The starting design was a 67-residue minibinder directed at a TIGR00725 family protein from Methanomicrobiales. It laid its N-terminal strand along a strand of the target and rested its helices on the adjoining surface.

Target sequence: MGDGTRNTGKQVAVIGGSHAGEQDLIHAERVGVLLAHKGIVLLSGGRGGVMEASCRGASNAGGMVVGIVPGSEGNSYLSAIVKTRMDHARNVILVGSADAVIAIGGEYGTLSEIAFALKSGIPVYGISTWDIPGVIPCENPDEAVHRAIIDP

Starting design: RIELEIPLPLLQGAARGDEAAVPAILDELLSQLEATDASRGMKRRVARTLRWMMAKVFARIEEANRQ

Predicted complex (target, then binder):
């Protein structure tokens, strides 16, 4: 199918903690690789941890990675940066641009993004993340990406 | 790498549900993109991505306004 230069018209946001455990980072990187292989644009908040690991995976696999960041900073794996200057208003653009959200681990910042997605009717596929109504739990990156592509 | 910025008044408008703000954001981002030193191929890829992103944002604001 397409490589990282093909655009399927799908965007998937990958969210998770800036302070992530090793397993979550491994999962995040794998999600990034899988999205790139499917020609899906990875949308990221552009910071560290899960965000950086997923961006690294996608970038190294030749994928398009777009960061929606509140300031002038972003991890080094972003293909393009869209600055918003407002941390909370960023969720309108980051999550609102997504066809699906893959959430990996994370703390209250991740929970806020999950809630915004659920309220907006955007499917959320979770790996080791908040277990709340509406979040679809997945055991591994392959399941999460597959369902994110098929289910919406 | 390509760095673009959404003007704050337009972002605030979109957050308020102002449907005109989203097309204005897209126009501004595309204008900024053209002014960068990026290759023509990269500009094309990024522009397509911006259009898809903002189309989704627009649809969600439109949906929310119907309620």
């Amino acid at each position: 199918m397409g490589d990282g230069t093909r655009n399927t018209g799908k965007q998937v946001a990958v969210i998770g903690g800036s302070h992530a455990g090793e397993q979550d980072l491994i999962h995040a990187e794998r999600v990034g690789v899988l999205l790139a292989h499917k020609g899906i644009v990875l949308l990221s908040g552009g910071r560290g941890g899960v965000m950086e690991a997923s961006c690294r995976g996608a970038s190294n696999a030749g994928g398009m990675v777009v960061g929606i960041v509140p300031g002038s900073e972003g991890n080094s794996y972003l293909s393009a940066i869209v600055k918003t200057r407002m941390d909370h208003a960023r969720n309108v653009i980051l999550v609102g641009s997504a066809d699906a959200v893959i959430a990996i681990g994370g703390e209250y910042g991740t929970l806020s993004e999950i809630a915004f997605a659920l309220k907006s009717g955007i499917p959320v596929y979770g790996i080791s993340t908040w277990d709340i109504p509406g979040v679809i739990p997945c055991e591994n990156p392959d399941e999460a990406v597959h369902r994110a592509i098929i289910d919406p | 790498r390509i760095e673009l910025e959404i003007p704050l008044p337009l972002l605030q408008g979109a957050a308020r549900g102002d449907e005109a703000a989203v097309p204005a954001i897209l126009d501004e981002l595309l204008s900024q993109l053209e002014a960068t030193d990026a290759s023509r191929g990269m500009k094309r890829r990024v522009a397509r991505t911006l259009r898809w992103m903002m189309a989704k944002v627009f649809a969600r604001i439109e949906e929310a306004n119907r309620q």

Binder residues Ile2, Leu4 and Ile6 formed backbone hydrogen bonds with target Ile81 and Lys83, while binder Glu3 and Glu5 made salt bridges to target Lys83 and Arg85, respectively. In the binder's first helix, Leu11 met target Thr84, Ala89 and Ile93. In its third helix, Met53 lay against target Leu43, Val66 and Ser97, Lys56 paired with target Asp99, and Arg60 reached the target backbone at Gly96 and Ala98. All structures and outcomes here were computed, with each variant judged by a structure prediction model's score for the interface and none by experiment. Each variant was made from and compared with the reference, the best design up to that point.

Mutation of glutamate 5 to tryptophan, in the binder strand, left the score essentially unchanged. The glutamate had rested on target Lys83 and Arg85 and formed a salt bridge with the latter, whereas the tryptophan only grazed Lys83. This ion pair therefore appeared dispensable.

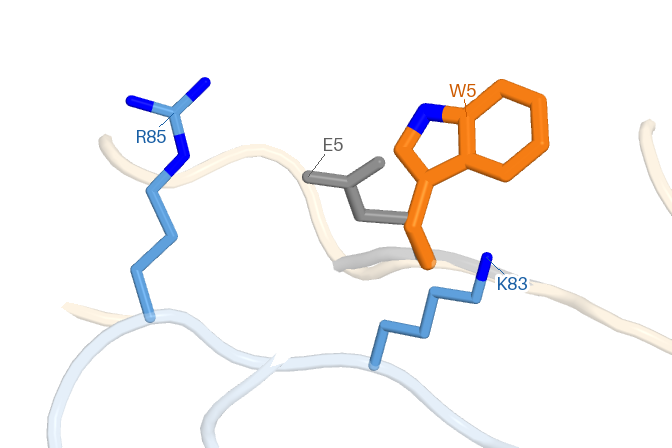
Binder glutamate 5 to tryptophan beside target Lys83 and Arg85, with the old side chain in gray, the new one in orange and target residues in blue. The close-ups each come from a single predicted structure, whose polar contacts are dashed; the text counts only contacts that most of the models share.

A variant combining isoleucine 6 to leucine, just after the strand, with arginine 48 to aspartate, in the third helix, was inferior by the score. Leu6 kept the isoleucine's contacts with target Val82, Lys83 and Ile93 and added Thr84, but binder Leu11 lost target Thr84 and Ile93, and binder Leu29 lost target Val82. Neither residue at position 48 engaged the target steadily. Disturbed packing around position 6 was a plausible cause, although the mutations were not separated.

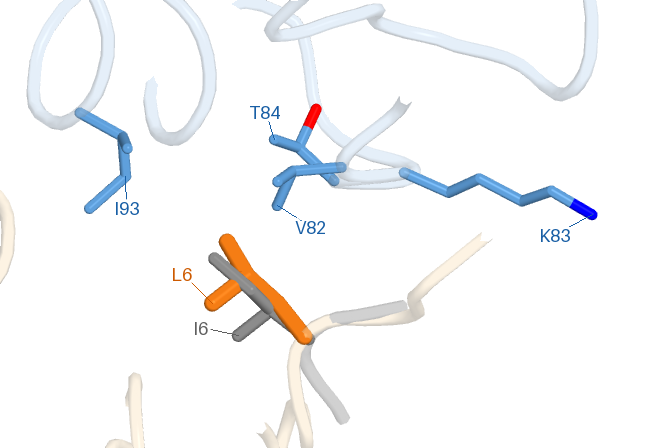
Binder isoleucine 6 to leucine, with target Val82, Lys83, Thr84 and Ile93.

Changing arginine 60 to tyrosine gave a variant inferior to the reference. The arginine had hydrogen-bonded to the backbone of target Gly96 and Ala98 and lain against Gly96 and Ile122. The tyrosine instead met target Val92 and Phe116, and binder Val57 and Leu29 lost target Gly96 and Val82, respectively. The new hydrophobic contacts apparently did not compensate for leaving the original site.

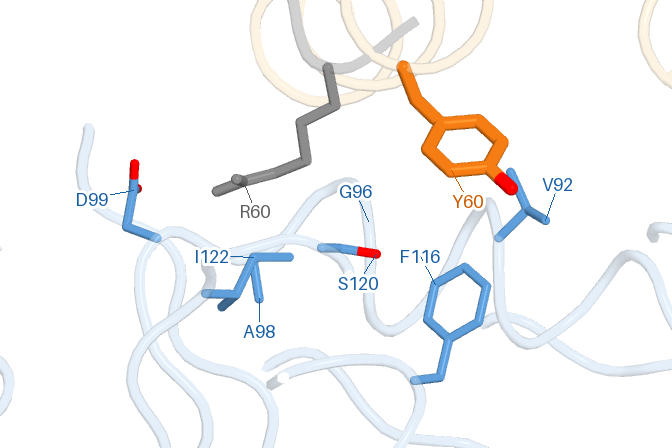
Binder arginine 60 to tyrosine, with target Val92, Gly96, Ala98, Phe116 and Ile122.

Glutamate 3 to isoleucine, together with arginine 60 to glutamate, scored as inferior. Ile3 still touched target Lys83 but gave up the salt bridge and the contact with Ile81, and Glu60 retained only a marginal contact with target Ser120. A carboxylate cannot donate hydrogen bonds to backbone carbonyls and may have been repelled by target Asp99, though either mutation could have contributed.

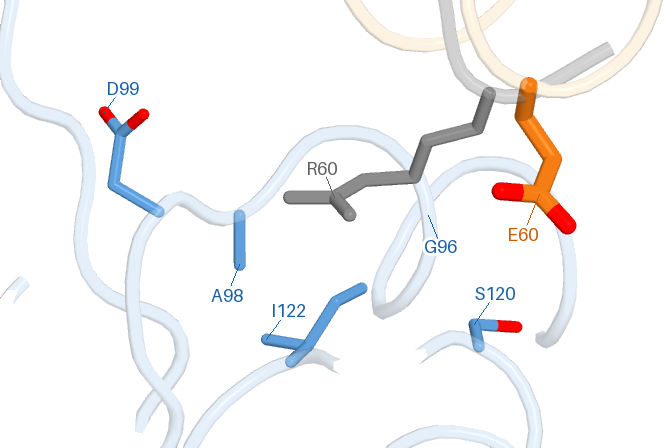
Binder arginine 60 to glutamate, with target Gly96, Ala98, Asp99, Ser120 and Ile122.

When isoleucine 6 to leucine was paired with arginine 60 to methionine, the result was inferior by the score. Leu6 held the backbone bond to target Lys83 but exchanged Val82 and Ile93 for Thr84. Met60, like the tyrosine, moved to target Val92 and Phe116 and made none of the arginine's hydrogen bonds. Both sites lost their original packing, so neither could be held solely responsible.

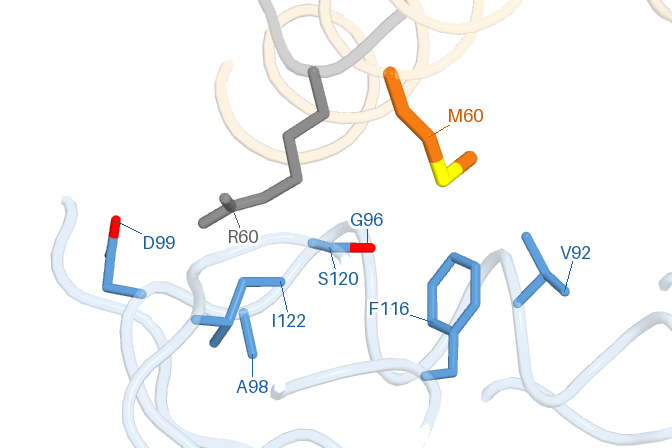
Binder arginine 60 to methionine, with target Val92, Gly96, Ala98, Phe116 and Ile122.

The variant carrying methionine 53 to tryptophan was far inferior. The indole left target Leu43 and Val66 for Ile68, Val82 and Ile93, and formed hydrogen bonds to Ser97 and the Ile93 backbone. Meanwhile, binder Ile6 and Leu11 both lost target Ile93, and binder Leu29 lost target Val82. The large ring seemed to gain its contacts by displacing other parts of the binder.

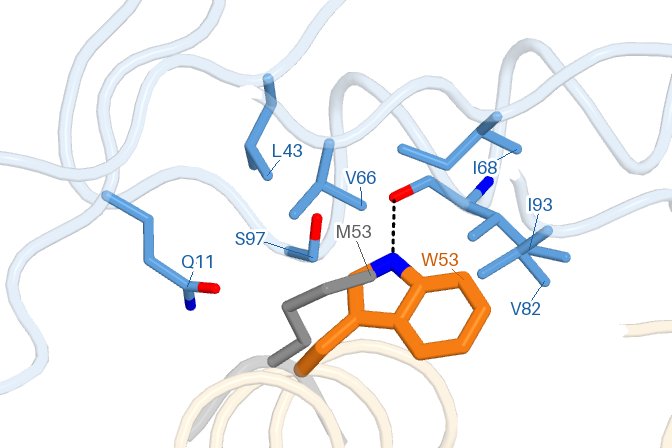
Binder methionine 53 to tryptophan, among target Leu43, Val66, Ile68, Val82, Ile93 and Ser97.

Arginine 60 to histidine scored on a par with the reference, which was retained. The histidine lacked the arginine's hydrogen bonds but stayed against target Gly96 and Ile122, and binder Val57 gained a backbone hydrogen bond to target Gly96. Set beside the tyrosine variant, this suggested that occupying that site mattered more than having arginine itself.

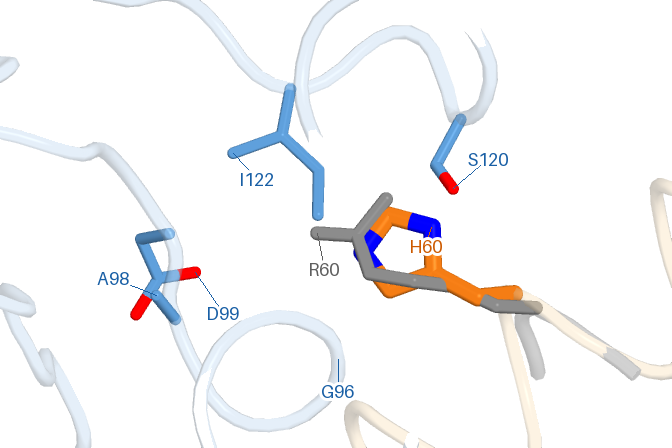
Binder arginine 60 to histidine, with target Gly96, Ala98 and Ile122.

In the strand, mutation of leucine 4 to tryptophan proved far inferior by the score. The backbone bonds to target Ile81 and Lys83 persisted, and the new ring covered target Ala80 and Val82. Those two residues, however, lost their contacts with binder Val46 and Leu29, suggesting that the added bulk held the helices away from the target strand.

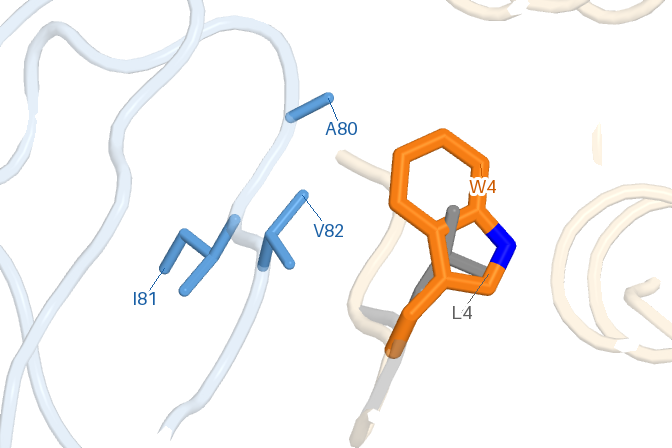
Binder leucine 4 to tryptophan, beside target Ala80, Ile81 and Val82.

Tryptophan 52 to asparagine, in the third helix, was superior by the score, and this variant became the reference. Both side chains lay against target Gly9, so the contacts did not explain the gain. A small polar residue may simply have suited this target loop better than a large aromatic one. All subsequent variants carried Asn52.

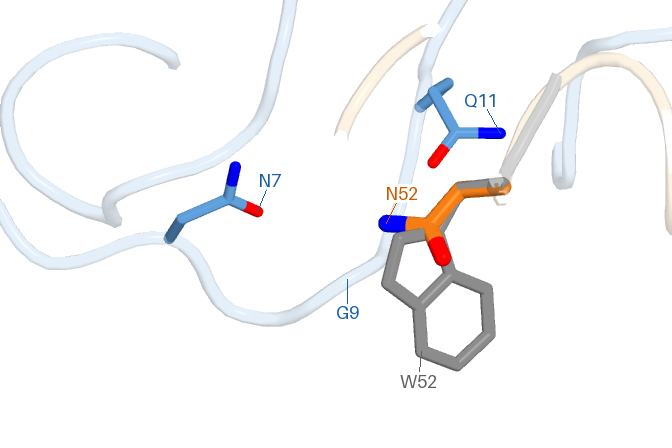
Binder tryptophan 52 to asparagine, near target Asn7, Gly9 and Gln11.

Alanine 14 to glycine in the first helix, combined with leucine 29 to phenylalanine in the second, produced a far inferior variant. Position 14 lost its faint contact with target Val92. Phe29 pressed on target Val82, which the leucine only brushed in this reference, while binder Ile6 shifted from target Val82 and Ile93 to Thr84. Crowding by the ring and weakening of the helix by glycine were both possible causes.

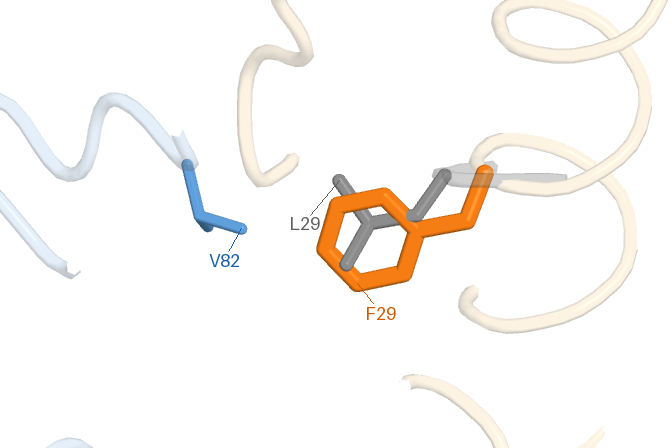
Binder leucine 29 to phenylalanine, beside target Val82.

With glutamine 12 to arginine and arginine 48 to glutamate, the score was comparable to that of the reference, and neither mutation was kept. Arg12, in the first helix, contacted target Met86 as the glutamine had. Glu48 lost only glancing contacts with target Thr8 and Gly9. Charge at these peripheral positions appeared to matter little, unless the two effects cancelled.

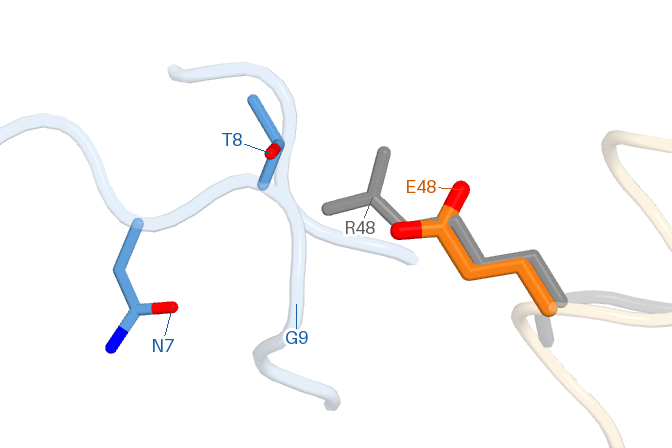
Binder arginine 48 to glutamate, near target Asn7, Thr8 and Gly9.

Mutating valine 46 to tryptophan, in the third helix, made no appreciable difference to the score, and the reference stood. The valine had touched target Ala80, whereas the tryptophan also spread over Met64, Val66 and Ser79. New hydrogen bonds joined binder Ile2 to target Ser79 and binder Thr49 to target Asn7. The position evidently had room for a large residue, but the contacts did not show why no benefit followed.

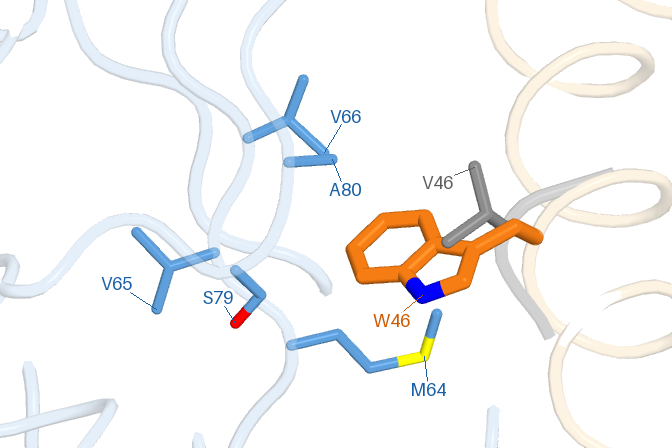
Binder valine 46 to tryptophan, with target Met64, Val66, Ser79 and Ala80.

The double mutation of methionine 53 to lysine and arginine 60 to tryptophan was far inferior. In this reference, Met53 contacted target Leu43, Val66, Ile68 and Ser97; the lysine kept only Ser97 and formed a salt bridge with target Asp99. Trp60 lay on target Gly96, Phe116, Ser120 and Ile122 without the arginine's hydrogen bonds, and binder Ile6 and Leu11 lost target Ile93. Vacating the hydrophobic patch probably contributed, although its effect was not isolated.

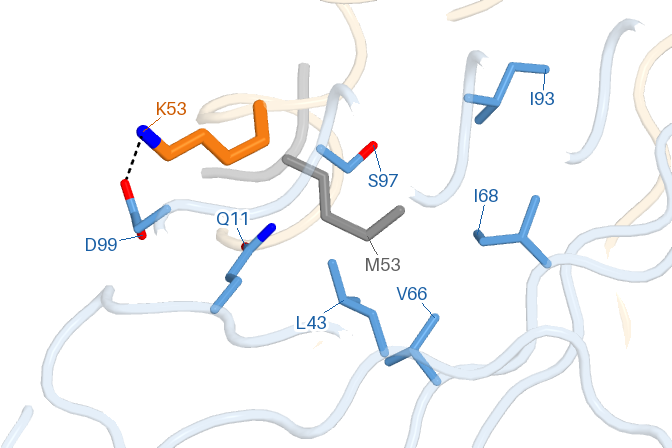
Binder methionine 53 to lysine, with target Leu43, Val66, Ile68, Ser97 and Asp99.

Leucine 11 to phenylalanine with valine 46 to isoleucine ranked as inferior by the score. Phe11 retained target Ala89 and Ile93 but not Thr84, and position 46 moved from target Ala80 to Met64. Binder Gln12 and Met53 also lost target Met86 and Val66, respectively. Since position 46 had tolerated tryptophan, the rigid ring at position 11 was the likelier cause, though an unproven one.

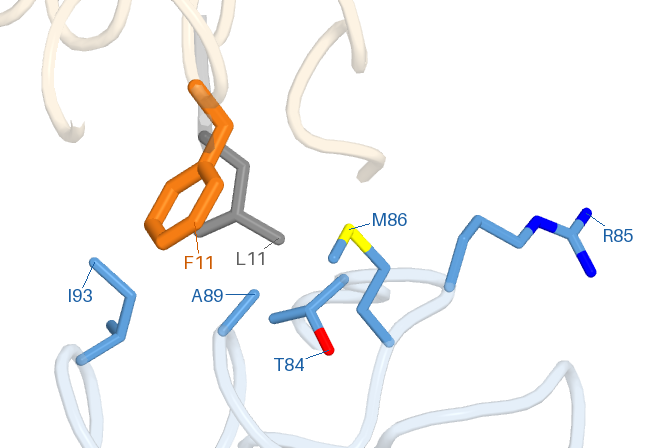
Binder leucine 11 to phenylalanine, with target Thr84, Met86, Ala89 and Ile93.

A variant bearing methionine 53 to glutamine and arginine 60 to asparagine was far inferior to the reference. Gln53 hydrogen-bonded to target Ser97 but no longer reached Leu43, Val66 or Ile68. Asn60 kept the bond to the backbone of target Gly96 and lost Ala98 and Ile122. Because glutamine is close to methionine in size, the result was consistent with a need for nonpolar character at position 53, although the shorter residue at 60 may have added to the loss.

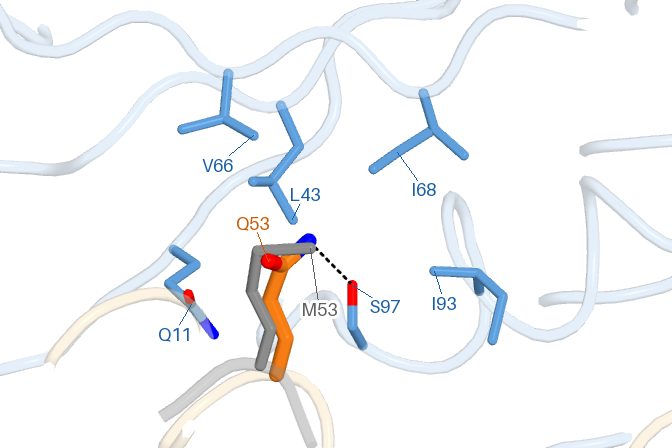
Binder methionine 53 to glutamine, with target Leu43, Val66, Ile68 and Ser97.

Introducing alanine 15 to valine alongside methionine 53 to tyrosine gave a far inferior score. Position 15, in the first helix, scarcely reached the target with either residue. Tyr53 kept target Ser97 but left Leu43, Val66 and Ile68, and binder Ile6 and Met54 both lost target Ile93. As with tryptophan, an aromatic ring at position 53 appeared to unsettle the surrounding packing, though a cost from valine's low helix propensity could not be excluded.

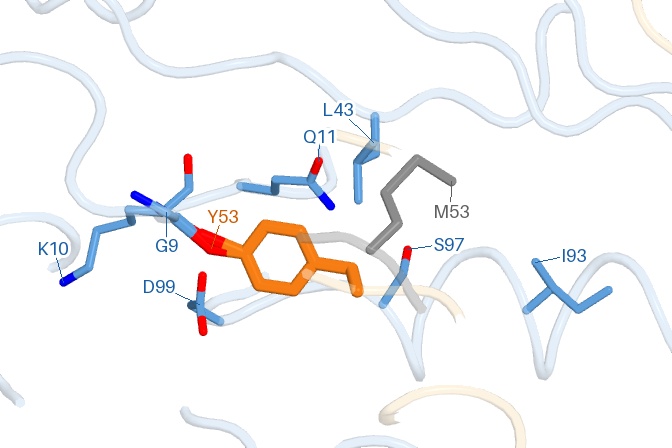
Binder methionine 53 to tyrosine, with target Gln11, Leu43, Ile93, Ser97 and Asp99.

The combination of isoleucine 2 to valine and leucine 11 to methionine was far superior by the score, and both mutations entered the reference. Val2 preserved the contacts with target Ala80 and Ile81 and extended the strand pairing by a backbone bond to Ser79. Met11 kept target Thr84 and Ile93 while exchanging Ala89 for Met86. Binder Leu8 gained target Arg85, and binder Met53 lost target Val66. The flexible methionine may have fitted the target loop better than branched leucine. The Ser79 bond had appeared before without any gain, but neither mutation was tested alone.

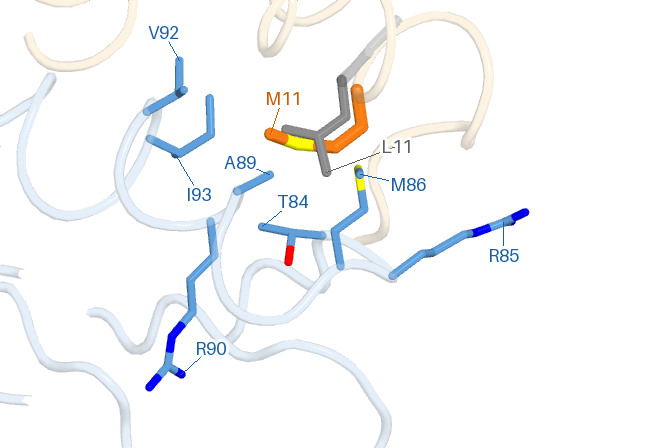
Binder leucine 11 to methionine, with target Thr84, Arg85, Met86, Ala89 and Ile93.

Arginine 48 to histidine was roughly equivalent to the reference and was not carried forward. The histidine rested on target Asn7, whereas the arginine had only skimmed Thr8 and Gly9. This agreed with a minor role for position 48.

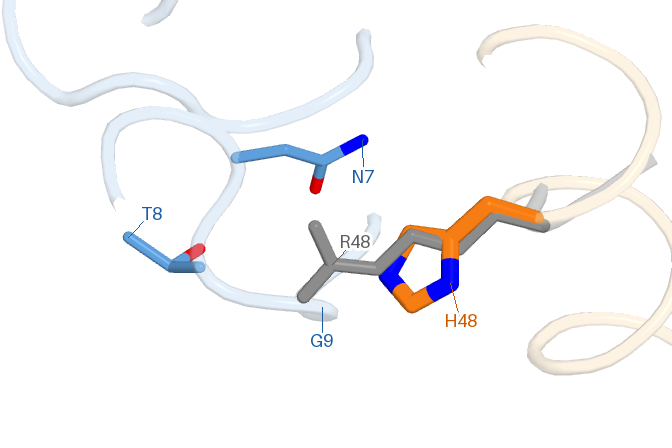
Binder arginine 48 to histidine, near target Asn7, Thr8 and Gly9.

Mutation of alanine 14 to lysine was far inferior by the score. The alanine had hardly touched target Val92, whereas the lysine lay across Val92 and Ile93. Binder Met11 and Met53 gained target Ala89 and Ile68, but binder Ile6, Leu8 and Thr49 lost target Ile93, Arg85 and Val41, respectively. A long, charged side chain probably intruded on the hydrophobic cluster around target Ile93.

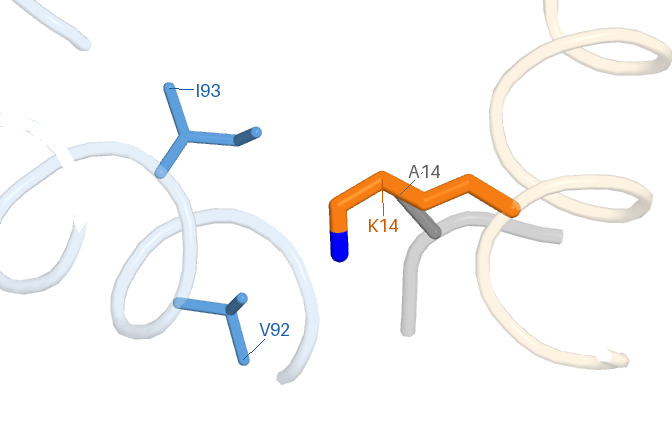
Binder alanine 14 to lysine, beside target Val92 and Ile93.

The best design overall carried isoleucine 2 to valine, leucine 11 to methionine and tryptophan 52 to asparagine. It was far superior to the starting design by the score, and its interface was predicted with confidence. In that model, binder Asn52 formed a hydrogen bond to the backbone of target Gly9.

Final design: RVELEIPLPLMQGAARGDEAAVPAILDELLSQLEATDASRGMKRRVARTLRNMMAKVFARIEEANRQ

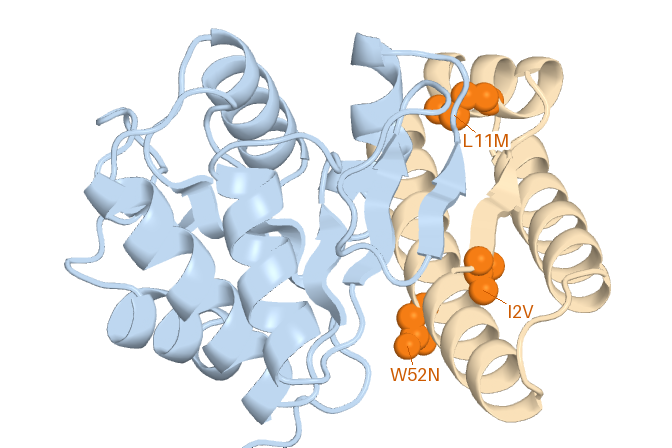
The final complex, with the target in pale blue, the binder in pale orange and the side chains that differ from the starting design as orange spheres.

Taken together, the predictions favored a binder strand paired with target Ser79, Ile81 and Lys83, backed by medium-sized nonpolar side chains over target Val82 and Ile93. On the binder, this meant leucine at 4, isoleucine at 6, valine at 2 together with methionine at 11, and a small alanine at 14. In the third helix, they favored methionine at 53 against the hydrophobic patch around target Leu43, asparagine over tryptophan at 52, and arginine or histidine at 60 against target Gly96 and Ile122. Binder positions 5, 12, 46 and 48 each tolerated at least one substitution. The predictions disfavored tryptophan at 4 or 53, lysine at 14 and tyrosine at 60, as well as every paired mutation that placed a polar or aromatic residue at 53 or phenylalanine at 11 or 29. New contacts brought no predicted benefit when they displaced binder residues already seated on target Val82 and Ile93.